A tyrosine sits among the helices on one face of the target, a DUF1330 domain-containing protein from Pseudomonadota, in a site that mixes nonpolar and charged side chains. A nanobody against this face was mutated in rounds, each variant being built on the running best and compared with it. All structures were generated by a model, and all effects on binding were predicted from them rather than measured.

Target sequence: MSAYVVMIRDRINDNTELETYRHMAPRAREGHAVTSLASYGALEVLEGAPADGVVILQFPSMEDARRWYDSPYYQAARAHRRLAADYRVLIVDGVADTNGTAH

Starting nanobody, numbered sequentially along the chain: QVQLQESGGGLVQAGGSLRLSCAASGRTFNILTMGWFRQAPGKEREFVAAIIVAIDIPNYADSVKGRFTISRDNAKNTVYLQMNSLKPEDTAVYYCAALRPISATSPKKYWGQGTQVTVSS

The predicted pose of the binder on its target:
């Protein structure tokens, strides 16, 4: 069962800190089973508040996502990210595979 | 408060080396990262290198990777930037920075006054 981290950048406040985070964040993934599904690609806000960037990461589980988020390396990078920009960061459980439950 | 004092800047010929130092004083007990940024005339300040203090792991900008080395003296709260194979495009004011939590959720960045590095052909 996959879990997903969704990171929504609402506003950039400090480009220098954003560049610092950009160099740190990829290395924070080392040692974690993580797949990048979207990384600041072109986006269109269809409804709701403005956003200028989205990252979506896939992990094997909610626990694996939390372990990455709580890691010392990511927490140091996160401190720079928080100075750099306003984000919303969510972990969400993926849908279950129901192939084996048909009547 | 954290105070940062840079040293080691100067004039050097292309291909040469310089070593920058940055000493931190004041409330230094939980600094999260220390690093170097630079600003050339007419350009925005850019990231050069940073070190994550708790795990002693460096990070580098692509433009300096392989030429610059950041290191730390854990006993002296001092970070160094060894700059080798210097190029004229490395000419800039180099700023030391430290990032420290002020509260459980709020980081604060501190800057030094900067030191000039000039690389001549």

The starting nanobody used framework residues F37 and F47 against the target's T16–H23 stretch. CDR2 covered target M24, Y73 and A76, while CDR1 and CDR3 met the helix bearing A79, H80, R82 and L83.

## Round 1: I52Y/L99Q

I52Y/L99Q was predicted to weaken binding greatly. Binder I52 had rested against target M24, Y73 and A76, and binder L99 against A79, H80 and L83. The variant could not be placed reliably, so its contacts were unknown, but extra bulk at 52 or polarity at 99 may have suited these largely nonpolar patches poorly.

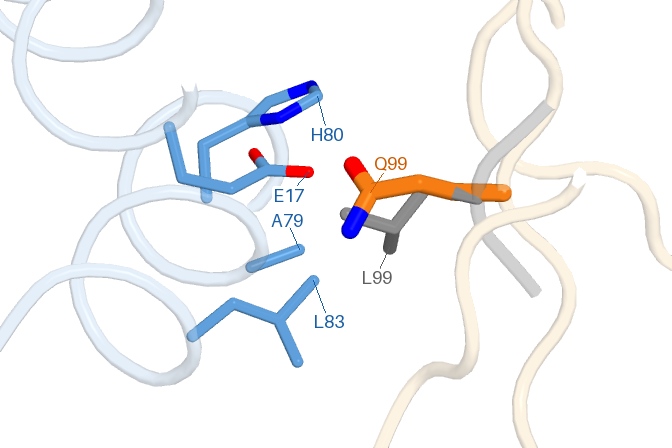
L99Q near target E17, A79, H80 and L83, with the old side chain gray, the new one orange and target residues blue. These views use one predicted model apiece and draw its polar contacts as dashes; the discussion ignores those that don't recur across predictions.

## Round 2: I52F/L99I/S106P

With I52F/L99I/S106P, computed binding fell steeply, and no dependable pose emerged. Positions 52 and 99 stayed hydrophobic but changed shape, suggesting that hydrophobicity alone was insufficient. However, proline could also have distorted CDR3, where S106 had only grazed target R82.

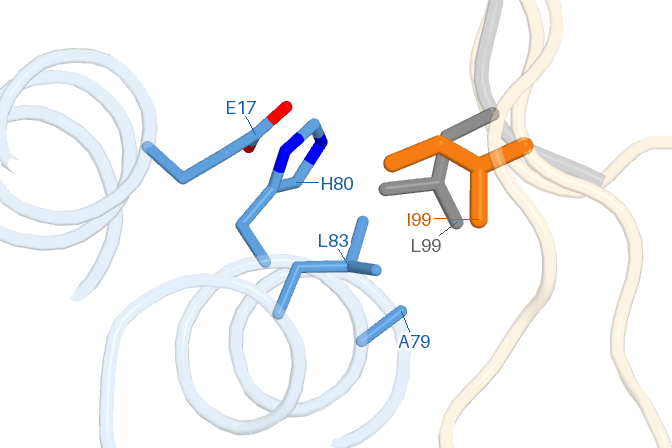
L99I with target E17, A79, H80 and L83.

## Round 3: I52N/P58L/N59D

The CDR2 mutations I52N/P58L/N59D were expected to reduce affinity sharply. Binder N59 had lain against target M24 and hydrogen-bonded to Y73, while the backbone of P58 bonded to R27. The new arrangement was uncertain, though polarity at 52 and charge at 59 plausibly fitted badly beside the target's methionine.

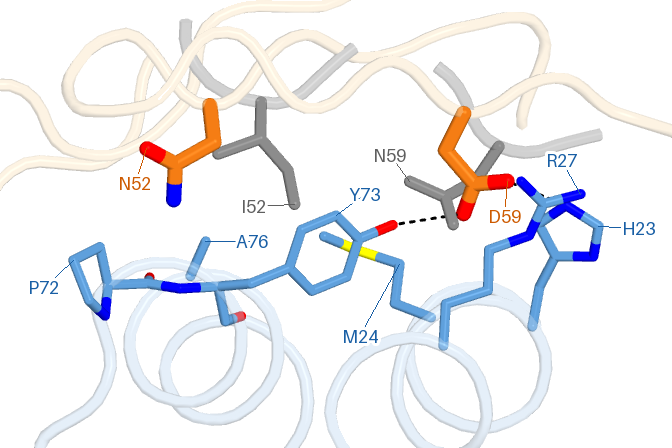
I52N and N59D with target H23, M24, R27, Y73 and A76.

## Round 4: L32F/L99M

L32F/L99M brought a large drop in computed binding and left the pose unresolved. L32, in CDR1, had only brushed target A79. An aromatic ring there may have been hard to accommodate, or flexible methionine may have matched the A79/H80/L83 patch less well than leucine.

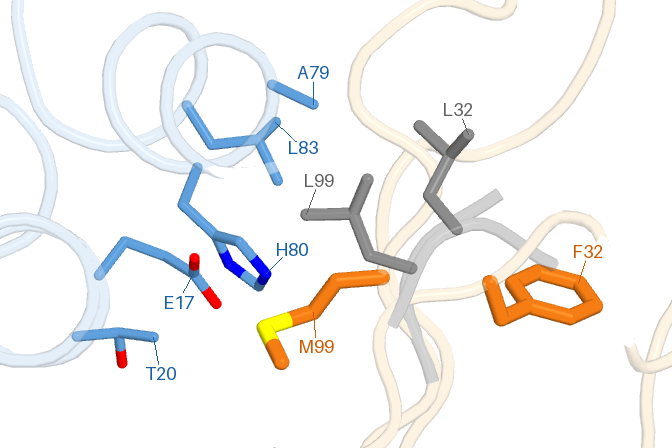
L99M and L32F, laid onto the earlier pose, near target A79, H80 and L83.

## Round 5: N59S/L99K/P107L

Binding was predicted to be far weaker with N59S/L99K/P107L, which yielded no trustworthy complex. Binder P107 had nestled against target A79, R82 and L83, adjoining the patch under L99. Replacing its rigid ring, adding charge at 99 or shortening the hydrogen-bond partner of target Y73 could each have contributed.

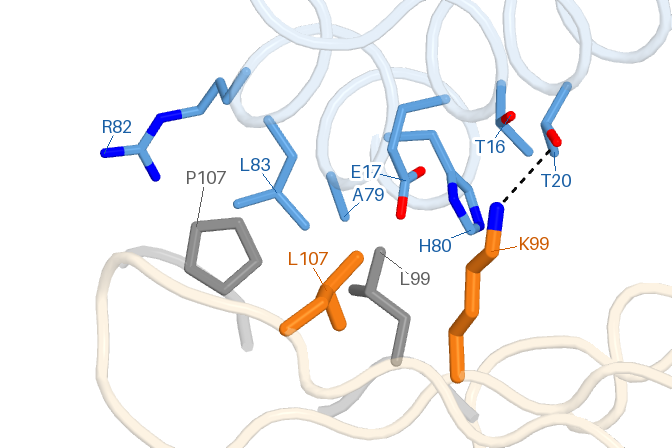
L99K and P107L with target E17, A79, H80, R82 and L83.

## Round 6: T33S/L99N

T33S/L99N was expected to cost much of the affinity. Binder T33 had both hydrogen-bonded to and leaned on target H80, the histidine also touched by L99. Serine kept a hydroxyl, but both mutations removed nonpolar surface, a possible reason that no convincing pose was found.

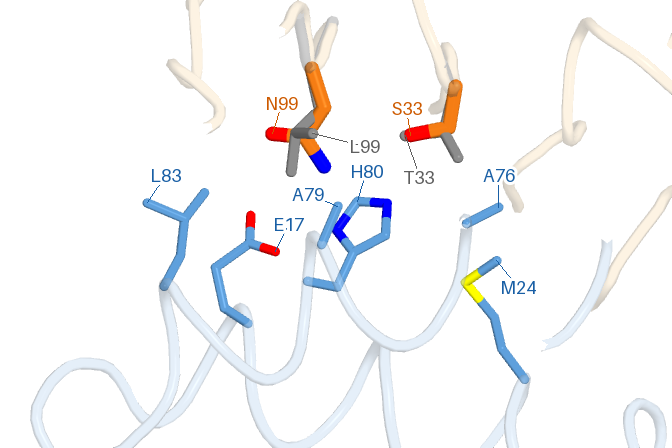
L99N and T33S, laid onto the earlier pose, around target A79, H80 and L83.

## Round 7: I52W/K109Y

Computed binding went down heavily for I52W/K109Y, whose placement was unreliable. Binder K109 had formed a salt bridge with target E17 and also touched L83. Tyrosine could not supply that charge, and tryptophan may have been too large for the space isoleucine had occupied.

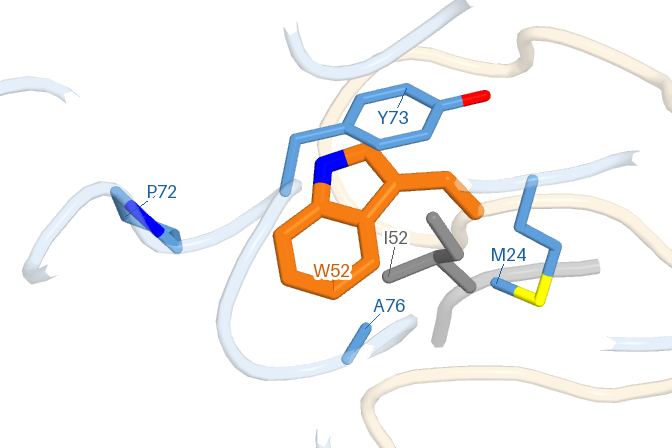
I52W with target M24, P72, Y73 and A76.

## Round 8: L99I/P107S

L99I/P107S was predicted to weaken binding, although a pose was retained. I99 still met target H80 and L83 but no longer A79. S107 merely skimmed A79 and L83 and lost proline's contact with R82. Thinner coverage of this helix probably explained the decline, which could not be divided between the mutations.

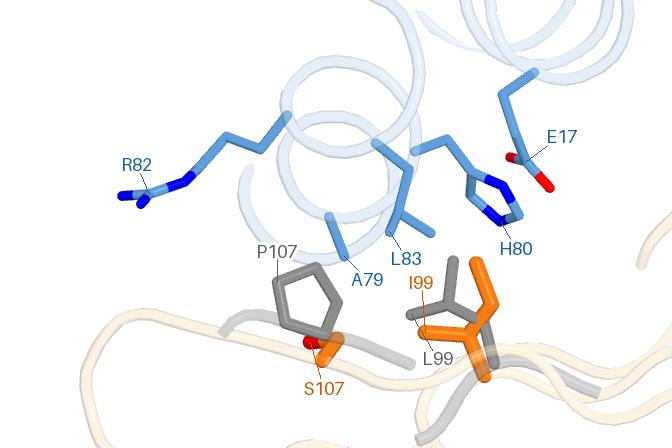
L99I and P107S with target A79, H80, R82 and L83.

## Round 9: N59M/L99Y

A much lower affinity was expected for N59M/L99Y. Methionine lacked the amide with which N59 had engaged target Y73, and tyrosine brought a bulky ring to leucine's site beside H80. Without a credible pose, neither explanation could be checked.

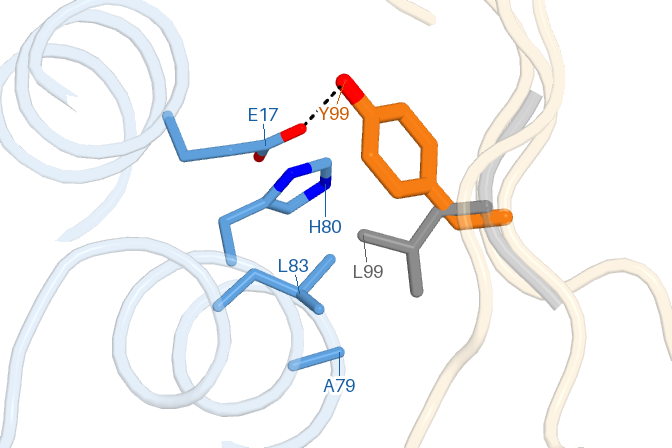
L99Y with target E17, A79, H80 and L83.

## Round 10: L32M/L99E

L32M/L99E lowered computed binding markedly, and the binder's position was left in doubt. Glutamate at 99 would have faced the mostly nonpolar A79/H80/L83 patch, with the target's acidic E17 nearby. That seemed a likelier liability than the conservative change at peripheral position 32.

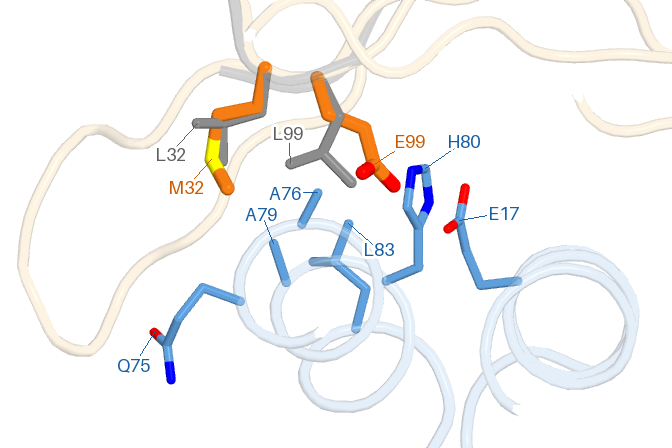
L99E and L32M, laid onto the earlier pose, near target E17, A79, H80 and L83.

## Round 11: T33Q/L99S/K109N

For T33Q/L99S/K109N, the prediction was a severe weakening of binding. The mutations lengthened the partner of target H80, shrank the side chain covering A79 and L83, and removed the charge paired with E17. No reliable structure showed which mattered most.

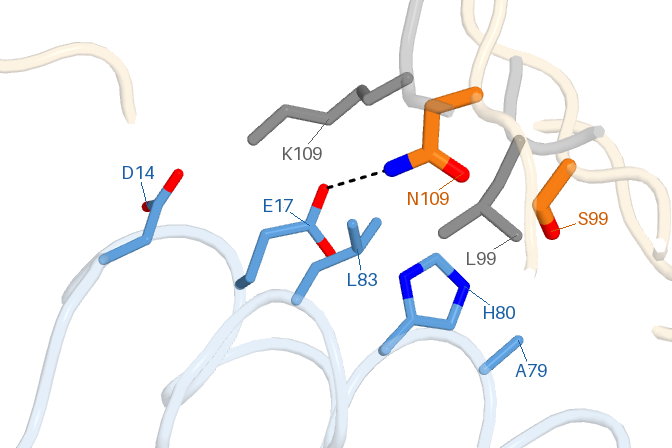
K109N and L99S with target D14, E17, A79, H80 and L83.

## Round 12: T33Y/I52Q/P58W

T33Y/I52Q/P58W was expected to reduce affinity substantially and gave no settled pose. Large rings replaced the compact binder residues beside target H80 and R27, while an amide replaced the isoleucine against M24 and Y73. Crowding and poorer hydrophobic contact were both possible causes.

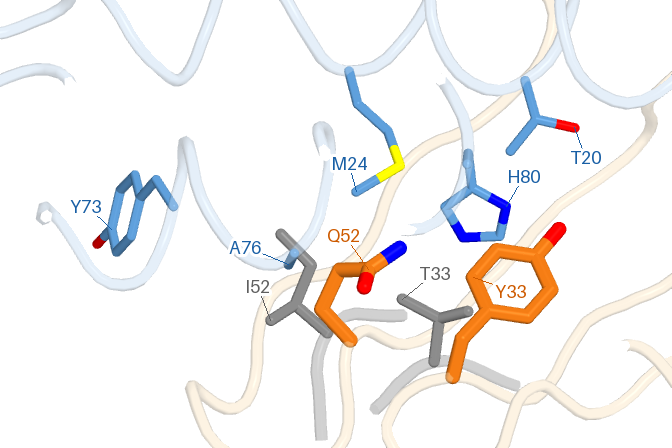
I52Q and T33Y with target T20, M24, Y73, A76 and H80.

## Round 13: L32F/I52S/N59G

Computed binding dropped a long way with L32F/I52S/N59G, and the complex could not be modelled with confidence. Serine and glycine would have stripped away much of CDR2's contact with target M24 and Y73, though a contribution from L32F could not be excluded.

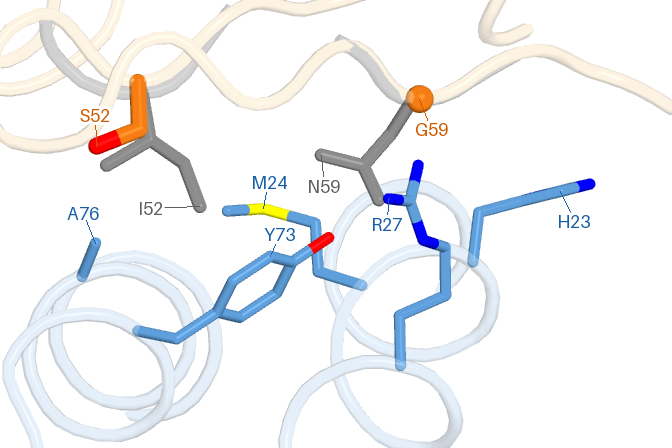
I52S and N59G, laid onto the earlier pose, near target M24, Y73 and A76.

## Round 14: P58D/P107R

P58D/P107R was predicted to weaken binding considerably, leaving no dependable pose. Binder P58 had bonded to target R27 through its backbone, and P107 had touched A79, R82 and L83. Arginine at 107 might have been repelled by R82, and any attraction between D58 and R27 apparently did not compensate.

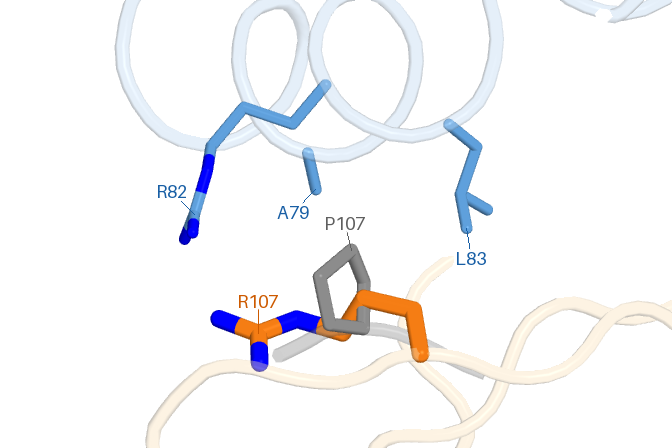
P107R with target A79, R82 and L83.

## Round 15: A54E/I57A

A54E/I57A was predicted to strengthen binding and became the running best. In CDR2, A54 had made no lasting target contact, whereas E54 lightly touched P72. A57 still rested on target Y73, so isoleucine's bulk appeared unnecessary there. Binder P107 lost its contact with R82, and the contacts offered no clear explanation for the gain.

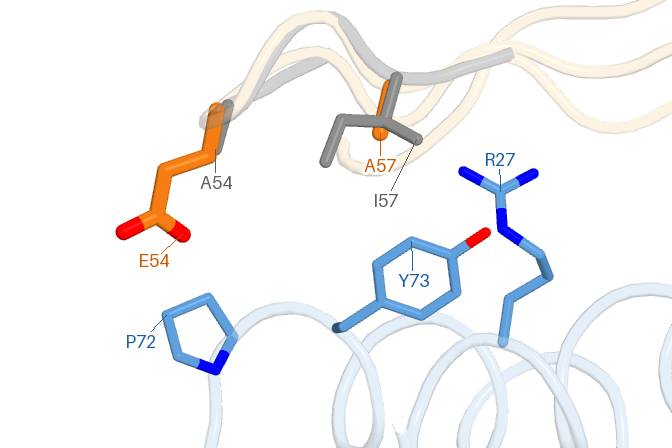
I57A and A54E with target R27, P72 and Y73.

## Round 16: D56G/P58T/T105D

Computed binding went up with D56G/P58T/T105D, which was carried forward. Binder D105 kept threonine's backbone hydrogen bond to target R82, settled against that residue, and added salt bridges to R78 and R82. P107 also regained contact with R82. T58 preserved the backbone bond to R27, and position 56 had no consistent target contact before or after. Pairing an acid with the arginines was the likeliest source of the gain, although it was not tested alone.

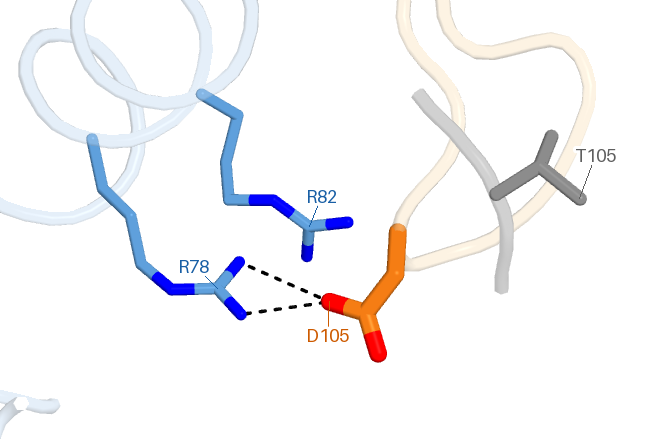
T105D with target R78 and R82, the old binder laid onto the new pose.

## Round 17: P101L/A104P

The CDR3 pair P101L/A104P was expected to enhance affinity and joined the running best. L101 brushed target A79, where proline had made no sustained contact, and P104 grazed R78 as alanine had. P107 again lost contact with R82. These small shifts did not account for the outcome, though moving a proline may have favored a suitable loop shape.

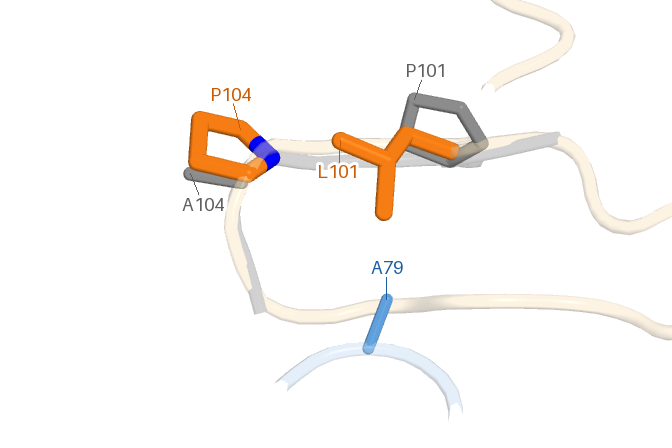
A104P and P101L with target A79.

## Round 18: N30G/L32V

N30G/L32V left computed binding essentially unchanged and was not kept. Binder position 30 remained without a lasting target contact, and V32 skimmed only A79, whereas L32 had also reached Q75 and A76. Elsewhere, P104 gained a backbone hydrogen bond to target R78, binder E46 no longer lay close to the like-charged E19, and P107 lost contact with A79. These changes may have offset one another.

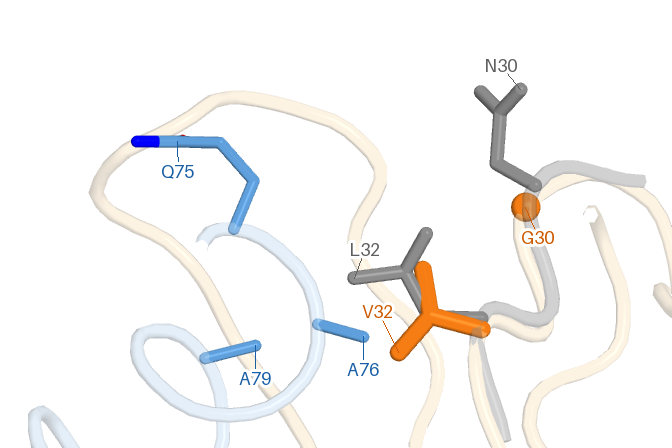
L32V and N30G with target Q75, A76 and A79.

## What the target asked of a binder

The best design overall came from round 17 and carried A54E/D56G/I57A/P58T/P101L/A104P/T105D. It was predicted to bind far more strongly than the starting nanobody, with moderate confidence in the modelled interface.

Final sequence: QVQLQESGGGLVQAGGSLRLSCAASGRTFNILTMGWFRQAPGKEREFVAAIIVEIGATNYADSVKGRFTISRDNAKNTVYLQMNSLKPEDTAVYYCAALRLISPDSPKKYWGQGTQVTVSS

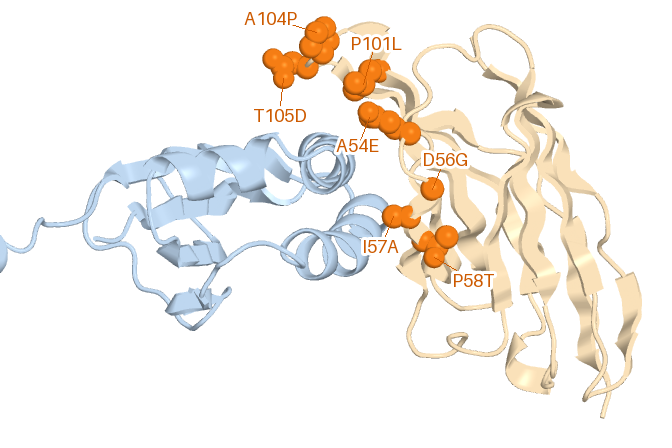
The final complex, with the target pale blue, the binder pale orange and side chains that differ from the start as orange spheres.

The predictions favored keeping a compact, mostly hydrophobic core on the binder: I52 against target M24, Y73 and A76, L99 against A79, H80 and L83, and P107 against A79 and L83. Around it, T33 and N59 supplied hydrogen bonds to target H80 and Y73, and K109 supplied a positive charge for E17. Every variant altering one of these binder residues had weaker computed binding, although none changed a single position alone. Framework residues F37, F47 and W111, never mutated, covered the target's T16–H23 stretch.

Predicted gains came at the margins, with an acidic residue at binder position 105 facing target R78 and R82, a small side chain at 57, threonine at 58 retaining the backbone bond to R27, and a repositioned CDR3 proline. The predictions argued against aromatic or polar replacements at 52 and 99, against even similar hydrophobic substitutes for L99, and against giving up the proline at 107 or the side chains paired with target H80, Y73 and E17.